# Tracing substitutions in a minibinder against a Tir chaperone family protein

The target was a Tir chaperone family protein from Desulfovibrio vulgaris. Its site combined a helical face, an adjacent loop and a strand near the C-terminus.

Target sequence: MTIRENAQQILDGLAETLQCGPLAFDDANKVDFGIDEDMGAIIYLSEDTSSLVVSIIPGRVDPDDTGLLYDILCGNYMWGFSAGGNMGIDRETGLLSIHRLIELPVDVAGDPMAFPELFAAMVGAARYWRARLAPEGTAPAASGAPTDFSGMIRI

Starting minibinder, 89 residues: GDYWLSLSPFEDDDERRYRLRLIDEDGDESRPAFIPEDSMPFFAAYLLDAIARVREEDRPEAAVEVVLAAIESGGDLDAFKERAEELLQ

All structures and outcomes came from computation rather than experiment.

The binder's first strand paired with target G151, I153 and I155, while its first helix lay across the target helix bearing A121 and Y128. Each trial altered the current lead, initially the starting design.

## Trial 1: S6M/F42M/L48I/R55P

Binder S6 grazed target S150–M152, and F42 rested on target E117, L118 and A121. L48 met target F81, A125 and Y128, and R55 hydrogen-bonded to the backbone of target I155.

Relative to the current lead, the predicted interaction was far weaker, and no reliable complex emerged. Proline and β-branched isoleucine may have strained the first helix, though neither was tested alone.

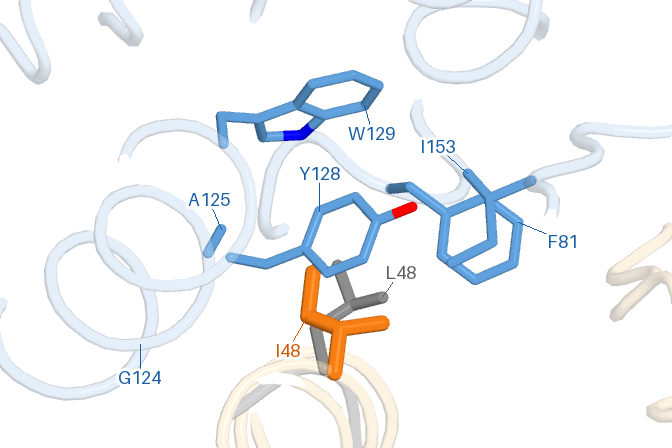
L48I is shown near target F81, A125 and Y128, with the old side chain gray, the new one orange and target residues blue. The close-ups each come from a single predicted structure, whose polar contacts are dashed; the discussion ignores those that don't recur across predictions.

## Trial 2: P9Y/A52D

Binder P9 touched target M78, and A52 lay against target R127 and Y128.

Under this variant, the modelled interaction was strongly disfavoured, with no dependable binding arrangement. Tyrosine may have been too bulky, or aspartate, a poor helix former, ill suited to an aromatic neighbour.

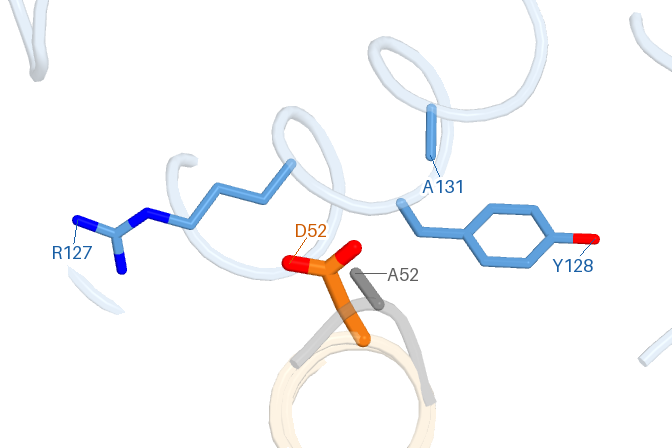
A52D is shown with target R127, Y128 and A131.

## Trial 3: G1M/D38R/R55M/R83I

Of these binder residues, only R55 made steady contact, packing against target I155 and hydrogen-bonding to its backbone.

Computed affinity improved, and the variant became the current lead. M55 only brushed target A131, but neighbouring binder E56 gained a salt bridge to target R130. Removing a positive charge near the target's arginines may have helped, although the other substitutions could have contributed without touching the target.

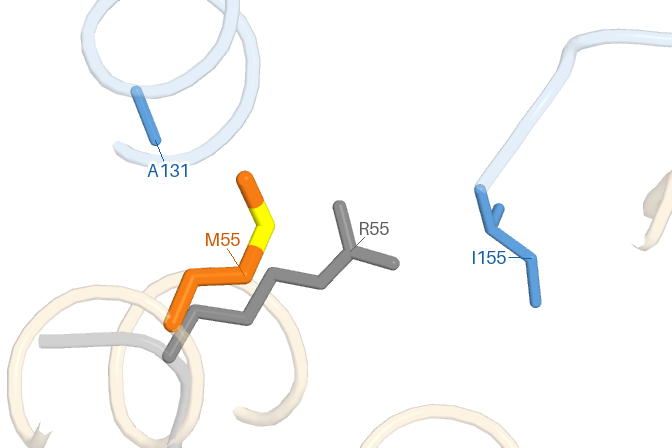
R55M is shown with target A131 and I155.

## Trial 4: P9F/L22F/M40I/F42G

Binder P9 met target M78, L22 grazed target I155, M40 covered target G80, and F42 contacted target E117 and A121.

Predicted binding was much weaker than the current lead's, and the complex could not be placed reliably. Glycine at 42 removed a large hydrophobic side chain and may have loosened the helix, while phenylalanine at 9 may have crowded the target loop.

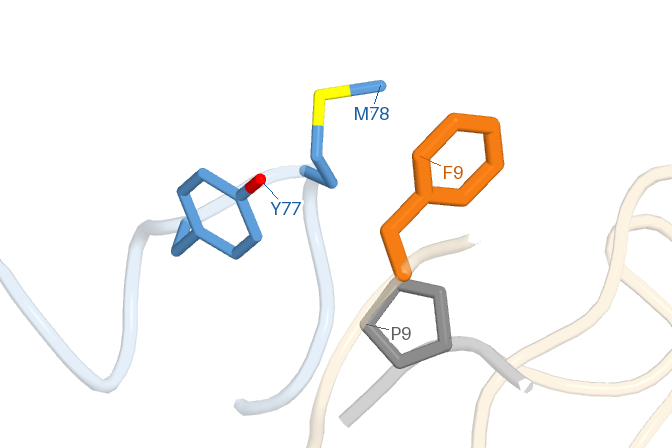
P9F is shown with target Y77 and M78.

## Trial 5: P9A/R21Q/D24S/E25M

Binder P9 rested on target M78, whereas R21, D24 and E25 had no lasting target contacts.

The substitutions greatly weakened the modelled interaction. A9 still met target M78, M25 skimmed target A142 and S143, and binder L5 added packing on target I153. These contacts did not explain the decline; losing proline's rigidity was one possibility.

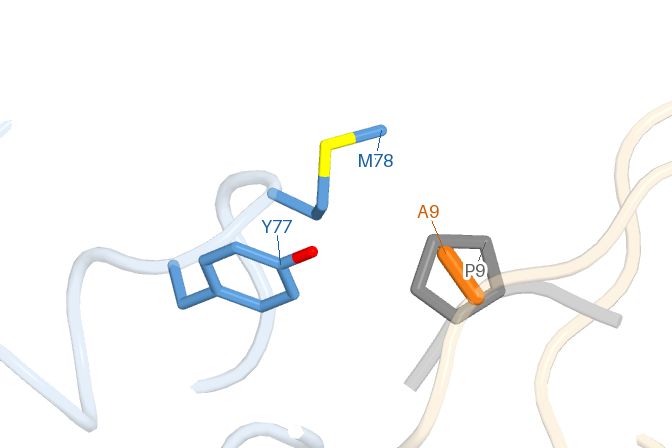
P9A is shown beside target Y77 and M78.

## Trial 6: P41L/M55W

Binder P41 sat on target A83 and G84, while M55 lightly touched target A131.

The predicted interaction was essentially unaffected, so the current lead was retained. L41 kept target A83, W55 spread across target Y128, A131, R132 and I155, and binder D2 paired with target R154. However, binder Y18 lost its hydrogen bond to target M78, and E56 its salt bridge. The gains and losses plausibly cancelled.

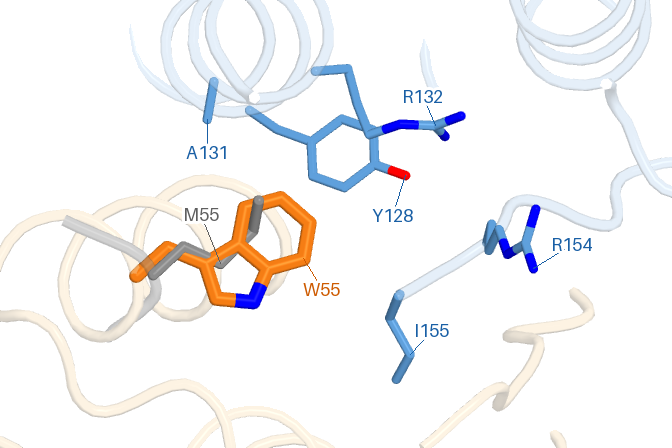
M55W is shown among target Y128, A131, R132 and I155.

## Trial 7: Y18I/E25P

Binder Y18 hydrogen-bonded to the backbone of target M78, and E25 lay in a loop without steady target contact.

Computed affinity declined sharply, leaving no credible complex. Isoleucine lacked the hydroxyl for that hydrogen bond, but trial 6 had lost the bond without an overall penalty. Loss of the aromatic ring, or a loop distorted by proline, may also have mattered.

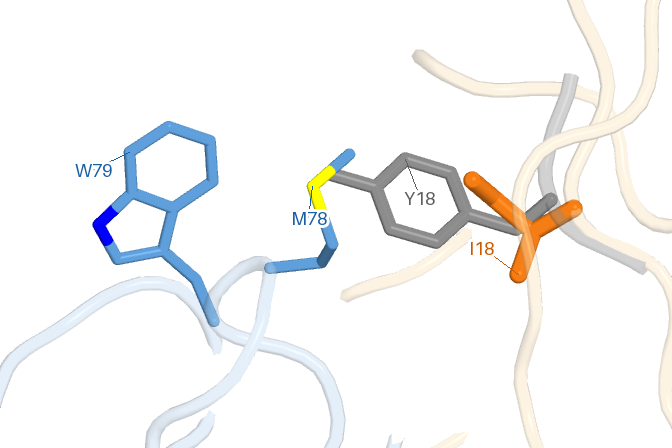
Y18I is shown with target M78 and W79.

## Trial 8: A45G/E86Q

Binder A45 pressed against target A121, while E86, in the third helix, made no steady target contact.

Predicted binding was far stronger, and this variant became the current lead. G45 lay lightly against target A83, A121, G124 and A125. Binder S6 gained a hydrogen bond to the backbone of target S150, and M55 settled on target Y128, while P41 left target A83 and F42 left target A121. Glycine usually destabilizes helices, but removing a methyl group here may have let the helix seat better against these small residues. The contribution of E86Q was not separated.

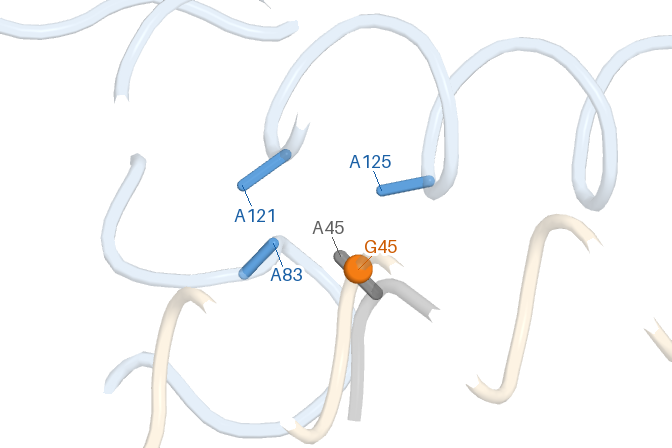
A45G is shown facing target A83, A121 and A125.

## Trial 9: D24W/D49Y

Binder D24 grazed target P146, and D49 lay on target G124 while forming a salt bridge with target R127.

Relative to the current lead, the modelled interaction was much weaker. W24 found no steady partner, and Y49 touched target G124 and R127 without the charge pairing. Binder E56 switched from target R130 to R127, and D2 paired with target R154. These salt bridges apparently could not replace the aspartate's, though W24 may have carried its own cost.

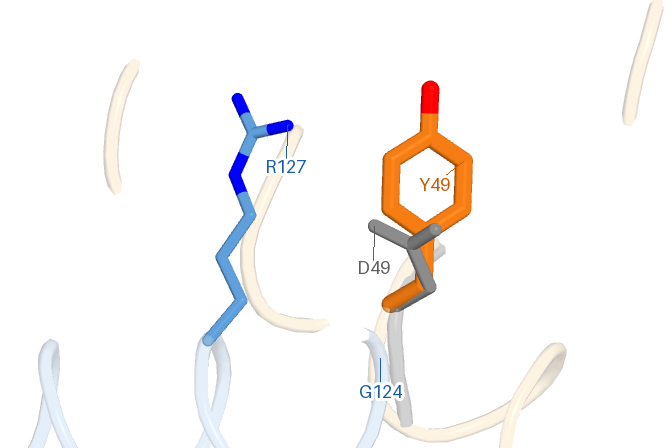
D49Y is shown with target G124 and R127.

## Trial 10: Y3I/L48Y

Binder Y3 packed and paired backbones with target I155, while L48 nestled among target F81, A125 and Y128.

The predicted interaction was heavily disfavoured, and no trustworthy complex formed. Tyrosine was probably too large and polar for the hydrophobic space leucine had filled, although Y3I might have shared responsibility.

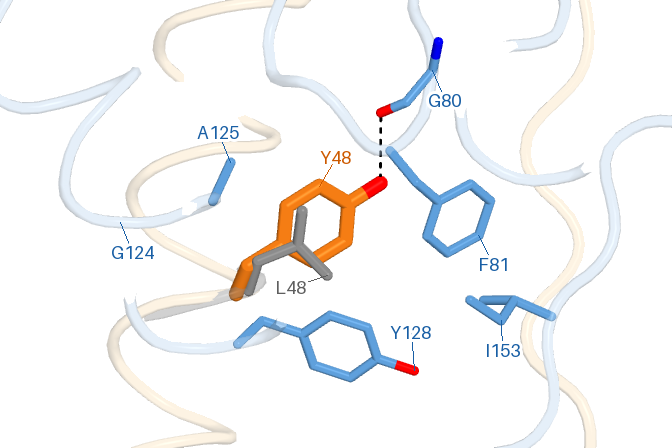
L48Y is shown among target F81, A125, Y128 and I153.

## Trial 11: L5V/S6L/S8V/M40Q

Binder L5 packed against target F81 and I155, and S6 hydrogen-bonded to the backbone of target S150. S8 skimmed target Y77 and S150, and M40 covered target W79 and G80.

Computed affinity fell below the current lead's. V5 kept leucine's partners, L6 met target F149 and M152, V8 met target Y77 and G151, and Q40 hydrogen-bonded to the backbone of target G80. The added packing seemingly did not repay the loss of serine's hydrogen bond and methionine's hydrophobic contact.

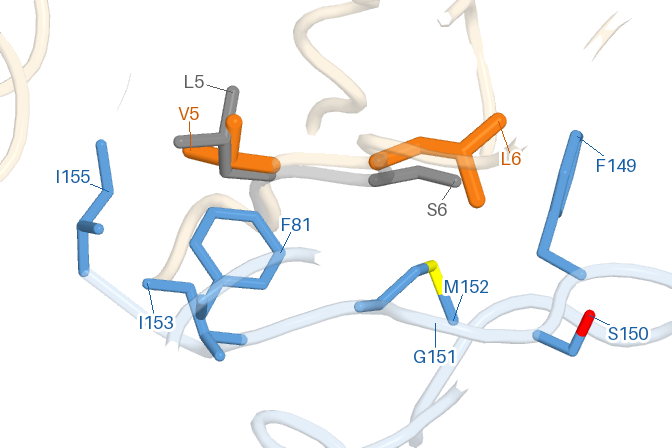
L5V and S6L are shown with target F81, F149, S150, M152 and I155.

## Trial 12: I23L/A52E

Binder I23 touched target F149, and A52 rested on target R127 and Y128.

Modelled binding was weaker than the current lead's. L23 additionally reached target P146. E52 kept alanine's partners but formed no salt bridge with target R127, and binder M55 lost its packing on target Y128 and A131. The longer, charged side chain may have disturbed that end of the helix, outweighing a new salt bridge between binder D2 and target R154.

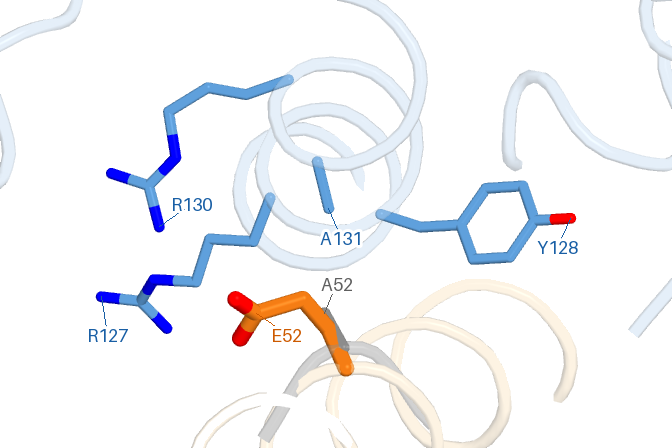
A52E is shown with target R127, Y128, R130 and A131.

## Trial 13: L5D/Y18E/F42Y/G45S

Binder L5 paired backbones with target I153 and packed on target F81 and I155, while Y18 hydrogen-bonded to target M78. F42 met target E117 and L118, and G45 lay beside target A121.

The predicted interaction became far weaker, and the binder docked differently. D5, E18 and Y42 had no steady contacts, while S45 hydrogen-bonded to target D36 and, through backbone, to target R127. Placing a charge at hydrophobic position 5 was a likely, though unisolated, cause.

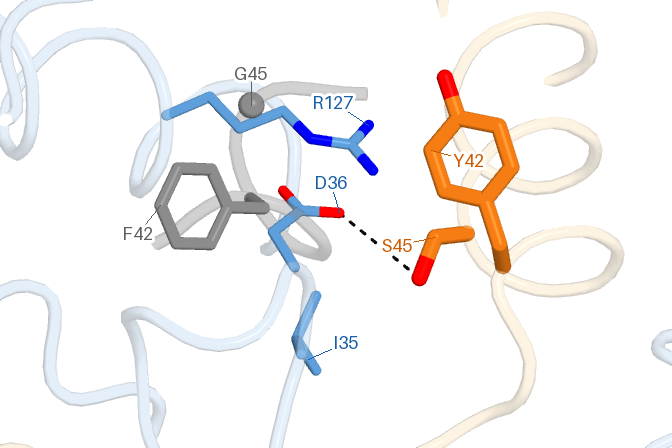
G45S and F42Y are shown with target I35, D36 and R127, with the old binder overlaid on the new pose.

## Trial 14: Y3Q/E56Q

Binder Y3 packed and paired backbones with target I155, and E56 formed a salt bridge with target R130.

Under this variant, the computed interaction was disfavoured. Q3 preserved both kinds of contact, whereas neutral Q56 no longer engaged the target. The missing salt bridge was the simplest explanation, though glutamine may also have packed less well than tyrosine.

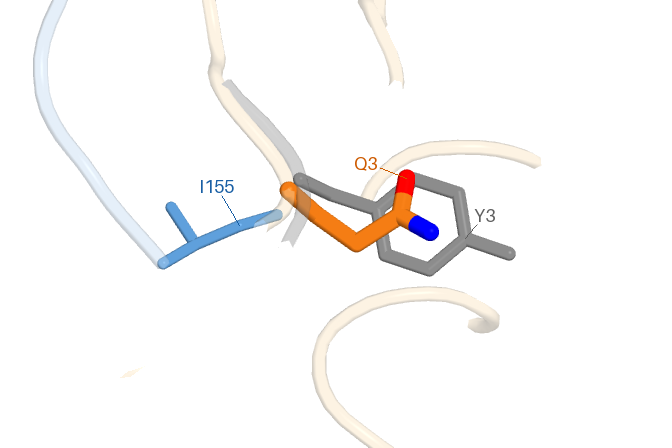
Y3Q is shown beside target I155.

## Trial 15: I23E/F42L/A52S/V67E

Binder I23 met target F149, F42 met target E117 and L118, A52 met target R127 and Y128, and V67 grazed target I155.

Predicted affinity dropped steeply. E23 disengaged, L42 kept only target E117, S52 made only glancing contact, and E67 brought a charge against target I155. Binder Y3 and M55 also lost packing, and S6 its hydrogen bond. Hydrophobic contact seemed to have eroded across the interface.

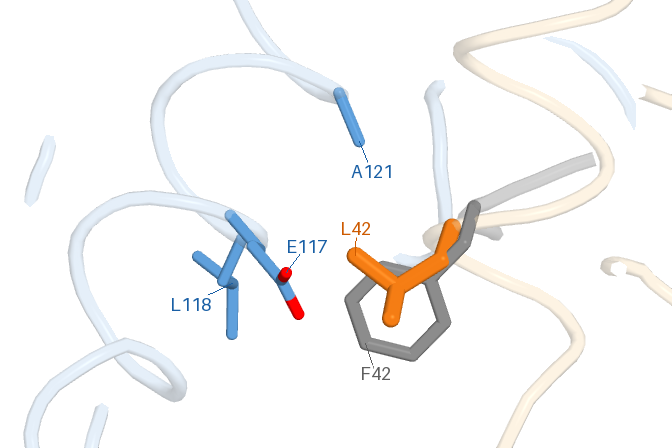
F42L is shown with target E117, L118 and A121.

## Trial 16: Y18W/L22R/E25Q/P41R

Binder Y18 hydrogen-bonded to target M78, L22 brushed target I155, P41 sat on target G84, and E25 had no steady partner.

Modelled binding was far weaker than the current lead's. W18 touched target M78 without hydrogen-bonding, R22 and Q25 made no steady contact, and R41 lay against target A83 and R100. Repulsion between R41 and target R100 may have contributed, as may lost contacts at binder S6, M40 and F42.

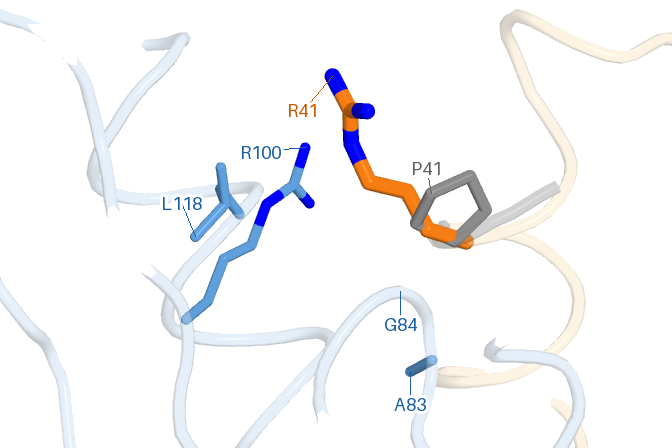
P41R is shown with target A83, G84, R100 and L118.

## What the predictions favoured

The best design came from trial 8 and carried G1M/D38R/A45G/R55M/R83I/E86Q. Its interface was modelled confidently, and its predicted binding far exceeded the starting design's.

Final sequence: MDYWLSLSPFEDDDERRYRLRLIDEDGDESRPAFIPERSMPFFAGYLLDAIARVMEEDRPEAAVEVVLAAIESGGDLDAFKEIAEQLLQ

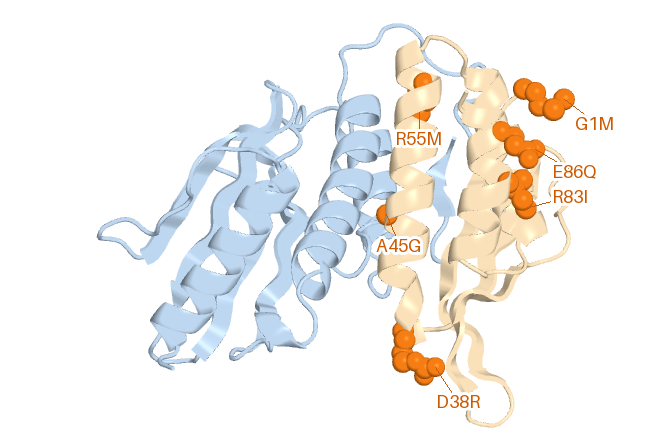
The final complex is shown with the target pale blue, the binder pale orange and side chains differing from the start as orange spheres.

Because substitutions always came in groups, the preferences at single positions remained inferences. The predictions favoured a binder strand paired through Y3, L5 and L7 with the target's C-terminus, with hydrophobic W4 and L5 packing alongside and S6 supplying a hydrogen bond. Rigid P9, aromatic Y18 and hydrophobic M40 suited the target loop from M78 to G80.

Along the binder helix, they favoured aromatic F42 against target L118, minimal side chains at 45 and 52, leucine at 48, and hydrophobic I51 and M55 against target Y128. Acidic D49 and E56 complemented target R127 and R130. The changes to avoid were charges at hydrophobic positions 5 and 23, bulk at 48, polar side chains at 52, loss of either acidic residue, and positive charge near target R100.